The target was the thiosulfate sulfurtransferase GlpE from Gammaproteobacteria.

Target sequence: MTYQCISIDQATEIIDQGGATILDIRDPESFSQGNVENSIHVTNDNVETIINTADKSKPLIIYCYHGNSSKNAAEYFYNMGFKMSYSVDGGFEEWKLRLGNQ

Starting nanobody (numbered sequentially along the chain, not by an antibody scheme): EVQLVESGGGLVQPGGSLRLSCAASGGDLSSRIWGWFRQAPGKEREFVAAILGDLDLPAYADSVKGRFTISADNSKNTAYLQMNSLKPEDTAVYYCAKMSRGNNHDWGQGTLVTVSS

Modelled complex:
Amino acid sequence: MTYQCISIDQATEIIDQGGATILDIRDPESFSQGNVENSIHVTNDNVETIINTADKSKPLIIYCYHGNSSKNAAEYFYNMGFKMSYSVDGGFEEWKLRLGNQ
Amino acid sequence: EVQLVESGGGLVQPGGSLRLSCAASGGDLSSRIWGWFRQAPGKEREFVAAILGDLDLPAYADSVKGRFTISADNSKNTAYLQMNSLKPEDTAVYYCAKMSRGNNHDWGQGTLVTVSS
């Protein structure tokens, strides 16, 4: 089995159930200017901590700018033991439009 | 079909260092995830390190943290494992992998590392 790609609606549904870990893999400036609530900004300094401390029995939701590099990241975390790893199609660029219209 | 070739293995004294290299060629090289695994005689193959090269996101087994460093150069389709402060328990055949499509990894044939006084 491998990671899965999900829509923004599916990601929101999973987040609403509670317990999901949400990862932002964009650059620091993009993260500081706007991000998904409760998301963790992933860097090479904290990635081992995330792998070692996040609950691997819960969903891991990963997003980037447009949903392309998050596929590679979701596969990476799947191989690190996160068997419910998800890449969000459309990325934050799509997600922010939905948040701004609410 | 992807071909992975490991190099840099050998005999080294405890406390020594070795640098392993893994070159990938042919096949589908789109995967950006490199792994190093090892198998000691009579044991299961075990995880050593992995890296998502595009984002420089490494991970290590507890037994090698602080001693081993994984790196990758995706433009050269090559990964590296710098092994410092080697111990006899690090003796194993070390395998490089391109980790893609879930559990369907591409594997090298391995390079032997022997740590012995």

All structures and binding changes below came from computational predictions for each variant, and none was measured.

## Round 1: position 57

What happened to predicted binding with leucine 57 to phenylalanine was that it went up. In CDR2, Leu57 had rested against the target's Val42, Val47 and Tyr76, with a hydrogen bond from its own backbone to Tyr76. Phe57 kept all of this and also reached the target's Ile25, Thr43 and Asn44. The broader ring probably filled more of the largely nonpolar space between the target's loops and helices. This variant became the working design.

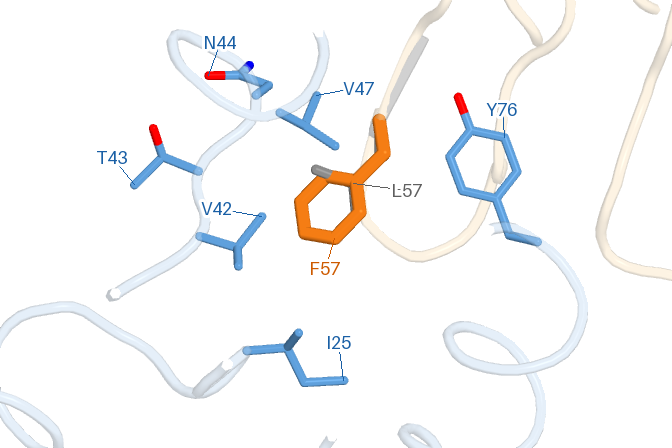
Leucine 57 to phenylalanine among target Ile25, Val42, Thr43, Asn44, Val47 and Tyr76, with the old side chain gray, the new one orange and target residues blue. Dashes in these pictures mark polar contacts in a single prediction; a bond that most other predictions lack is treated as absent in the text.

## Round 2: position 52

Flag on leucine 52 to isoleucine: possible large affinity loss. Leu52, in CDR2, had lain against the target's helical Asn72, Ala73 and Tyr76. With isoleucine, the nanobody could not be placed reliably on the target. The two side chains are equal in size and similarly hydrophobic, so shape was the likely problem: isoleucine branches next to the backbone, which may have disturbed the loop or its fit against the helix. Leucine stayed.

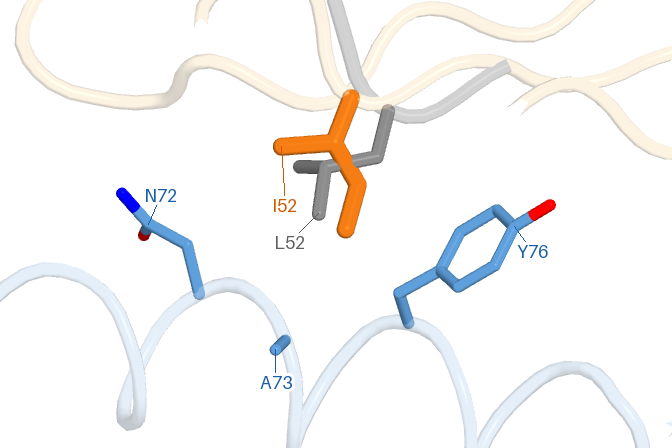
Leucine 52 to isoleucine beside target Asn72, Ala73 and Tyr76.

## Round 3: positions 51, 100 and 105

The variant combining isoleucine 51 to tyrosine, serine 100 to tyrosine and histidine 105 to serine showed sharply reduced predicted binding. All three original residues had been at the fringe of the interface. The binder's Ile51 (CDR2) had grazed target Tyr76, while in CDR3 Ser100 had brushed target Glu75 and Asn79, and His105 only Asn79. The variant gave no dependable complex. Such faint contacts did not explain the loss, and no single substitution could be blamed. The set was dropped.

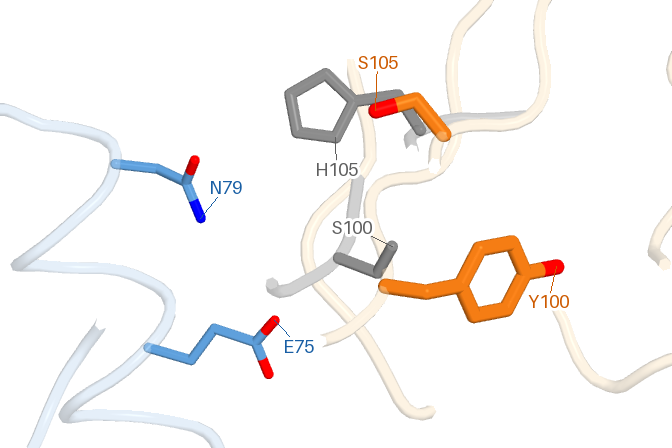
Serine 100 to tyrosine and histidine 105 to serine, overlaid on the earlier design's pose near target Glu75 and Asn79.

## Round 4: position 101

Arginine 101 to methionine on the binder: predicted binding about flat against the working design. Arg101, in CDR3, had touched the target's Thr2, hydrogen-bonded to its Tyr3, and bonded through the backbone to its Glu75. Met101 replaced the hydrogen bonds with packing against Thr2, Tyr3, Glu75 and Tyr78, while the binder's Phe57 lost touch with target Asn44. The gains and losses seemed to cancel, suggesting that the positive charge was not essential. Arginine was retained.

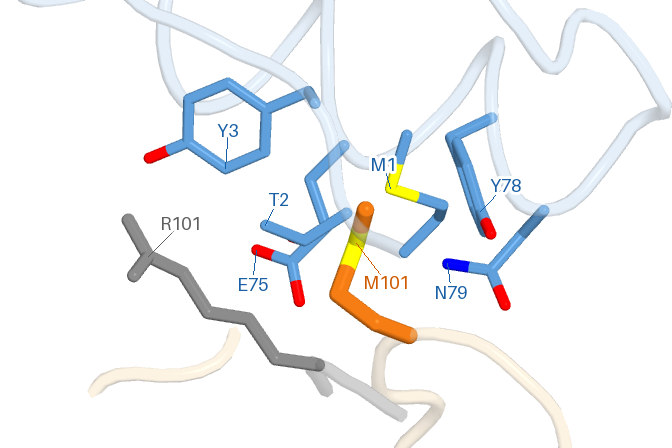
Arginine 101 to methionine near target Thr2, Tyr3, Glu75 and Tyr78.

## Round 5: positions 52, 55 and 57

With leucine 52 to isoleucine, leucine 55 to tyrosine and phenylalanine 57 to tyrosine together, predicted binding went down steeply. These CDR2 residues had formed a hydrophobic face, with Leu52 on the target's helix at Asn72, Ala73 and Tyr76, Leu55 on its Ile25, and Phe57 spanning from Ile25 to Tyr76. No trustworthy binding arrangement emerged for the variant. Ile52 had done the same alone in round 2, so the result said little about either tyrosine. None of the three was kept.

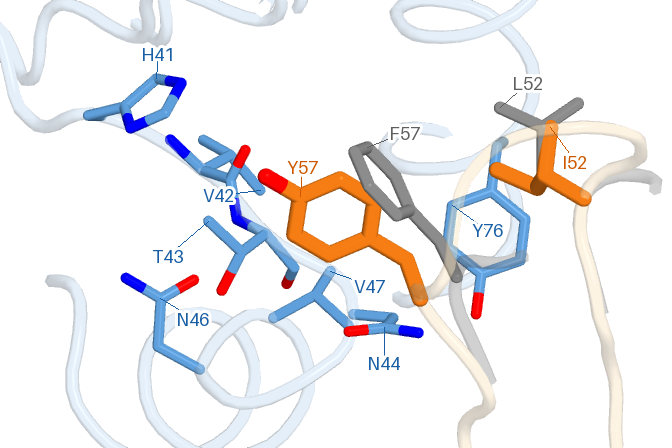
Phenylalanine 57 to tyrosine and leucine 52 to isoleucine, superimposed on the earlier pose near target Val42, Thr43, Asn44, Val47 and Tyr76.

## Round 6: position 54

Flag on aspartate 54 to tryptophan: possible major affinity loss. Asp54, in CDR2, had hydrogen-bonded to the target's Asn72. The tryptophan variant had no well-defined position on the target. A small carboxylate is a good acceptor for an asparagine amide, whereas a bulky indole cannot play that part and may also have crowded the helix. The working design kept Asp54.

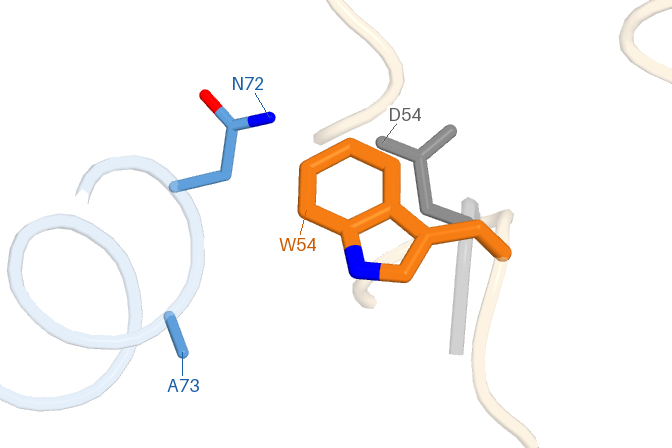
Aspartate 54 to tryptophan, laid onto the earlier pose beside target Asn72 and Ala73.

## Round 7: position 57

The phenylalanine 57 to tyrosine variant showed greatly reduced binding in the prediction. Phe57 had been surrounded by the target's Ile25, Val42, Thr43, Asn44, Val47 and Tyr76. Adding only a hydroxyl left the modelled complex too uncertain to interpret. Since leucine had been accommodated and phenylalanine preferred, the site probably lacked either room or a hydrogen-bonding partner for a polar tip on the ring. Phenylalanine remained.

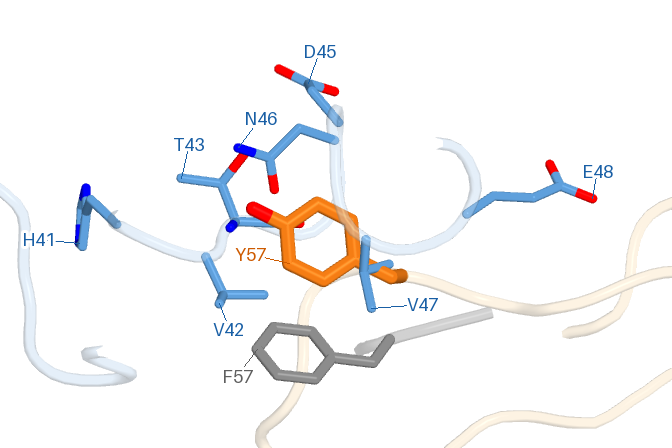
Phenylalanine 57 to tyrosine, placed on the earlier pose near target Val42, Thr43, Asn46 and Val47.

## Round 8: position 56

Aspartate 56 to glycine on the binder: predicted binding far down against the working design. This CDR2 aspartate had hydrogen-bonded to Asn44 in a target loop, which Gly56 only skimmed. The effect spread along the binder, as Phe57 lost its contact with Asn44 and Ala59 lost its backbone hydrogen bond to target Tyr76. Glycine removed a polar anchor and probably also loosened the loop that presented Phe57. The substitution was discarded.

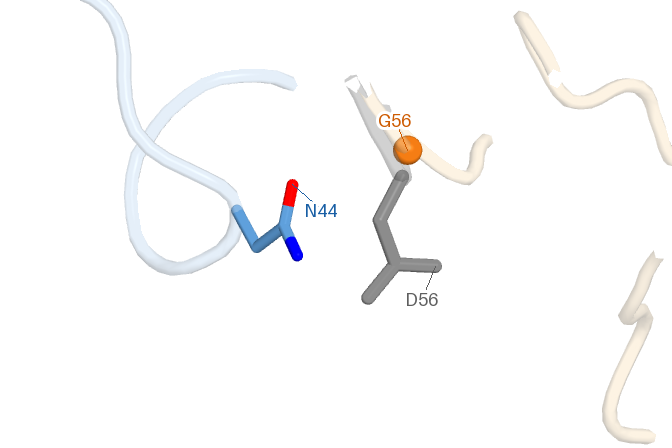
Aspartate 56 to glycine beside target Asn44.

## Round 9: positions 54, 55 and 58

What happened to predicted binding with aspartate 54 to phenylalanine, leucine 55 to phenylalanine and proline 58 to leucine was that it fell a long way. In CDR2, Asp54 had bonded to target Asn72, Leu55 had leaned on target Ile25, and Pro58 on target Asn44. The variant could not be docked with any certainty. An aromatic ring at position 54 echoed round 6, although the other two substitutions could equally have contributed. The working design was unchanged.

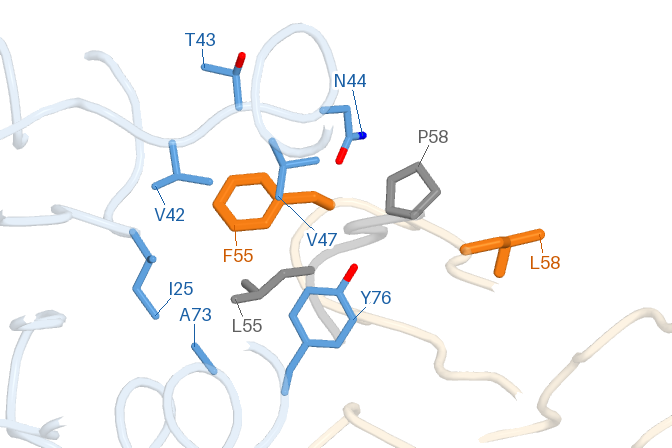
Leucine 55 to phenylalanine and proline 58 to leucine near target Ile25, Asn44, Val47 and Tyr76.

## Round 10: position 33

Flag on isoleucine 33 to threonine: possible affinity gain. Ile33, in CDR1, had pressed against the target's Glu75 and Tyr76. Thr33 touched only Tyr76, and the backbone hydrogen bond from the binder's Ala59 to Tyr76 disappeared, so the contacts did not account for the improvement. One possibility was that a smaller, more polar side chain sat more comfortably beside the charged Glu75. Thr33 was carried forward.

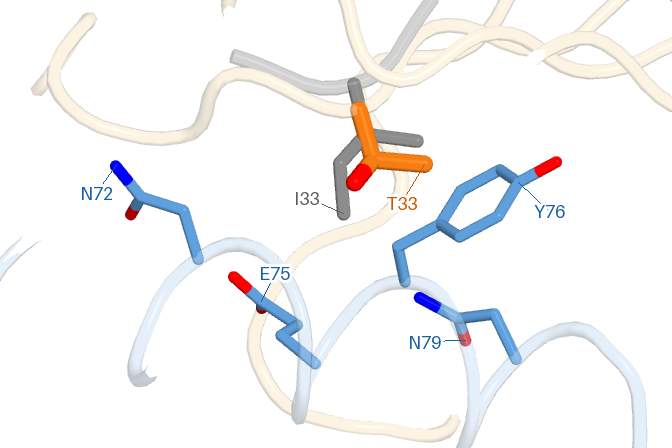
Isoleucine 33 to threonine near target Asn72, Glu75, Tyr76 and Asn79.

## Round 11: positions 32, 99 and 100

The variant carrying arginine 32 to methionine, methionine 99 to asparagine and serine 100 to tyrosine showed greatly improved predicted binding. In CDR1, Met32 lay against target Asn72 as Arg32 had. In CDR3, Met99 had packed against target Asn79 and bonded to it through the backbone, whereas Asn99 hydrogen-bonded to both Glu75 and Asn79 and also packed against Glu75. Ser100 had only brushed Glu75, but Tyr100 rested on Asn79 and formed hydrogen bonds with it involving the backbone of each residue.

Nearby, the binder's Thr33 gained a hydrogen bond to the backbone of target Tyr76 and contact with Asn79, and Asp54 settled against target Asn72. Ala50 lost contact with target Met80, and Pro58 lost a backbone hydrogen bond to Tyr76. The gain plausibly came from a richer polar network along this helix, though the round could not divide the credit. It did show that Tyr100, part of the set dropped in round 3, was acceptable in this setting. All three substitutions entered the working design.

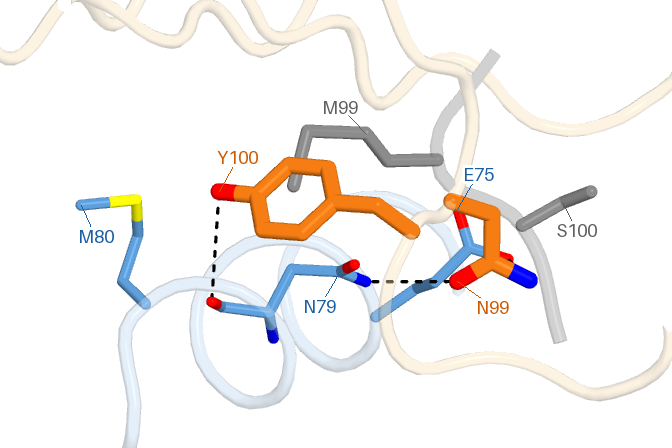
Methionine 99 to asparagine and serine 100 to tyrosine beside target Glu75, Asn79 and Met80.

## Round 12: positions 58, 100 and 104

Proline 58 to threonine, tyrosine 100 to serine and asparagine 104 to lysine on the binder: predicted binding far below the working design. Thr58 gave up proline's contact with target Asn44 and only grazed Val47, Glu48 and Tyr76. Ser100 kept none of tyrosine's hold on target Asn79, and CDR3 position 104 made no consistent contact as either residue.

Elsewhere on the binder, Ala59 gained contact with target Glu48, but Thr33 lost its bond to the Tyr76 backbone, Asn99 its bond to Glu75, and Arg101 its contact with Tyr78. The network along the helix appeared to have frayed, with positions 58 and 100 both plausible causes. The set was not adopted.

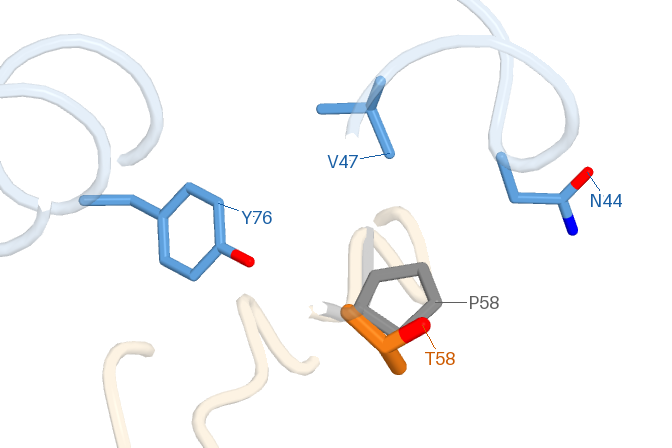
Proline 58 to threonine near target Asn44, Val47 and Tyr76.

## Round 13: position 59

With alanine 59 to leucine, predicted binding dropped heavily. Ala59, in CDR2, had sat just within reach of the target's Glu48, Ile51, Tyr76 and Met80. Those mostly hydrophobic neighbors might have welcomed a larger side chain, yet the leucine variant yielded no credible complex. The gap was probably too tight for leucine, so the light contacts had not meant there was spare room. Alanine stayed.

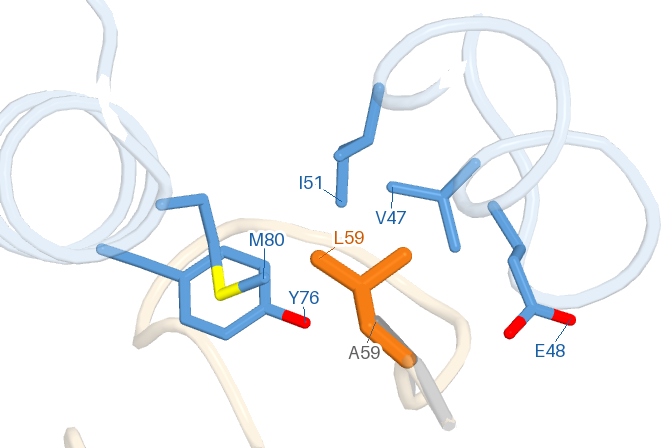
Alanine 59 to leucine, overlaid on the earlier pose among target Val47, Glu48, Ile51, Tyr76 and Met80.

## Round 14: position 100

Flag on tyrosine 100 to serine: possible large affinity loss. The packing and hydrogen bonds between Tyr100 and target Asn79 vanished, and Ser100 had no lasting contact with the target. The binder's Thr33 also lost its hydrogen bonds to target Glu75 and the Tyr76 backbone, along with its contact with Asn79. This substitution was therefore enough by itself to cause a loss like that of round 12. Tyrosine seemed to support the CDR1 contacts as well as its own, and it was kept.

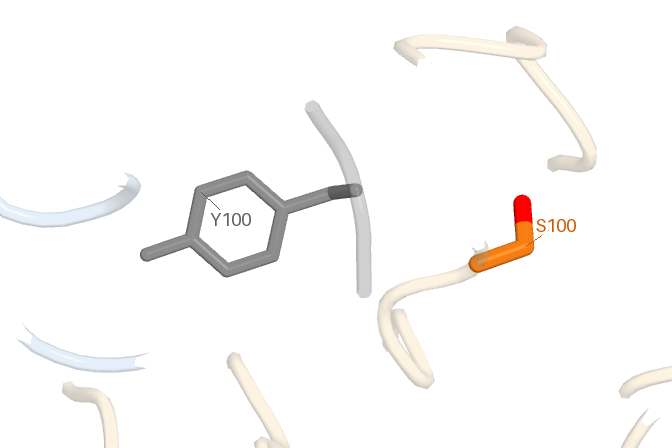
Tyrosine 100 to serine, with the previous binder laid onto the new pose and no target residue close enough to draw.

## Round 15: position 100

The tyrosine 100 to histidine variant showed much weaker modelled binding. In place of Tyr100's close engagement with target Asn79, there was no reliable complex to inspect. Histidine is aromatic and can hydrogen-bond, but it is shorter and more polar. Taken with the serine result, this suggested that the position needed tyrosine's reach and broad ring to hold CDR3 against the helix. Tyr100 stayed.

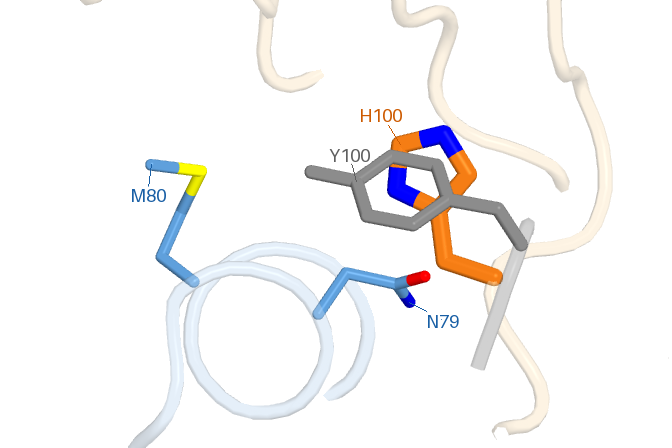
Tyrosine 100 to histidine, superimposed on the earlier pose beside target Asn79 and Met80.

## Round 16: position 58

Proline 58 to asparagine on the binder: predicted binding steeply down against the working design. Pro58 had lain against target Asn44, and with asparagine the nanobody's placement became uncertain. Proline restricts the backbone and may have held the neighboring Phe57 in position. That reading also fitted the leucine and threonine variants at this position, although both had carried other substitutions. Proline was retained.

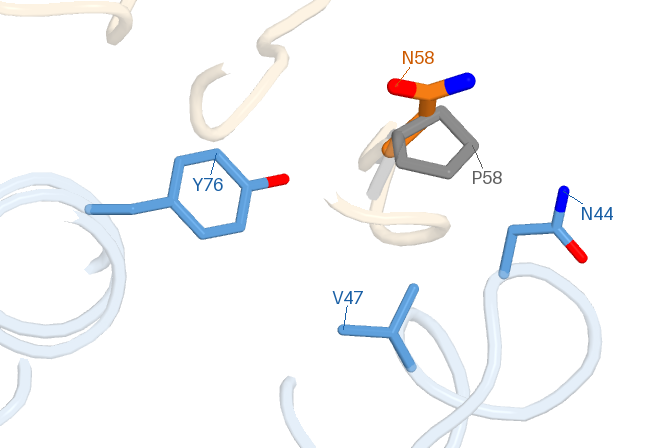
Proline 58 to asparagine, placed on the earlier pose near target Asn44, Val47 and Tyr76.

## The final design and what the target favors

The best design overall came from round 11 and differed from the start by Met32, Thr33, Phe57, Asn99 and Tyr100. Its interface was modelled with confidence, and its predicted binding was far better than the starting nanobody's.

Final sequence: EVQLVESGGGLVQPGGSLRLSCAASGGDLSSMTWGWFRQAPGKEREFVAAILGDLDFPAYADSVKGRFTISADNSKNTAYLQMNSLKPEDTAVYYCAKNYRGNNHDWGQGTLVTVSS

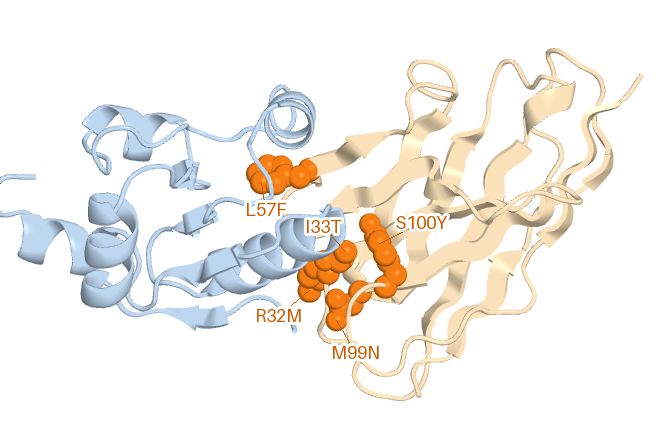
The whole final complex, with the target pale blue, the binder pale orange and the side chains that differ from the start as orange spheres.

The predictions favored a closely fitted hydrophobic CDR2. Phenylalanine at binder position 57 suited the site lined by target Ile25, Val42, Val47 and Tyr76, and leucine at 52 suited the helix at Asn72, Ala73 and Tyr76. Around them, the preferred residues were aspartates at 54 and 56, near target Asn72 and Asn44, proline at 58 and a small alanine at 59. Contacts never tested alone included the binder's Leu55 on target Ile25, framework Phe47 on Met80, and a salt bridge from framework Lys65 to Glu48.

Along the target's helix from Glu75 to Asn79, the predictions favored hydrogen-bonding partners: a small polar threonine at binder position 33 and a full-sized tyrosine at 100. Asn99 joined that network, though its contribution and that of Met32 were never isolated. Position 101 accepted arginine or methionine about equally.

The predictions argued against isoleucine at 52, tryptophan at 54, glycine at 56, a ring hydroxyl at 57, replacing proline at 58, added bulk at 59 and a smaller side chain at 100. At positions 52 and 57, even the most conservative-looking substitutions brought large predicted losses.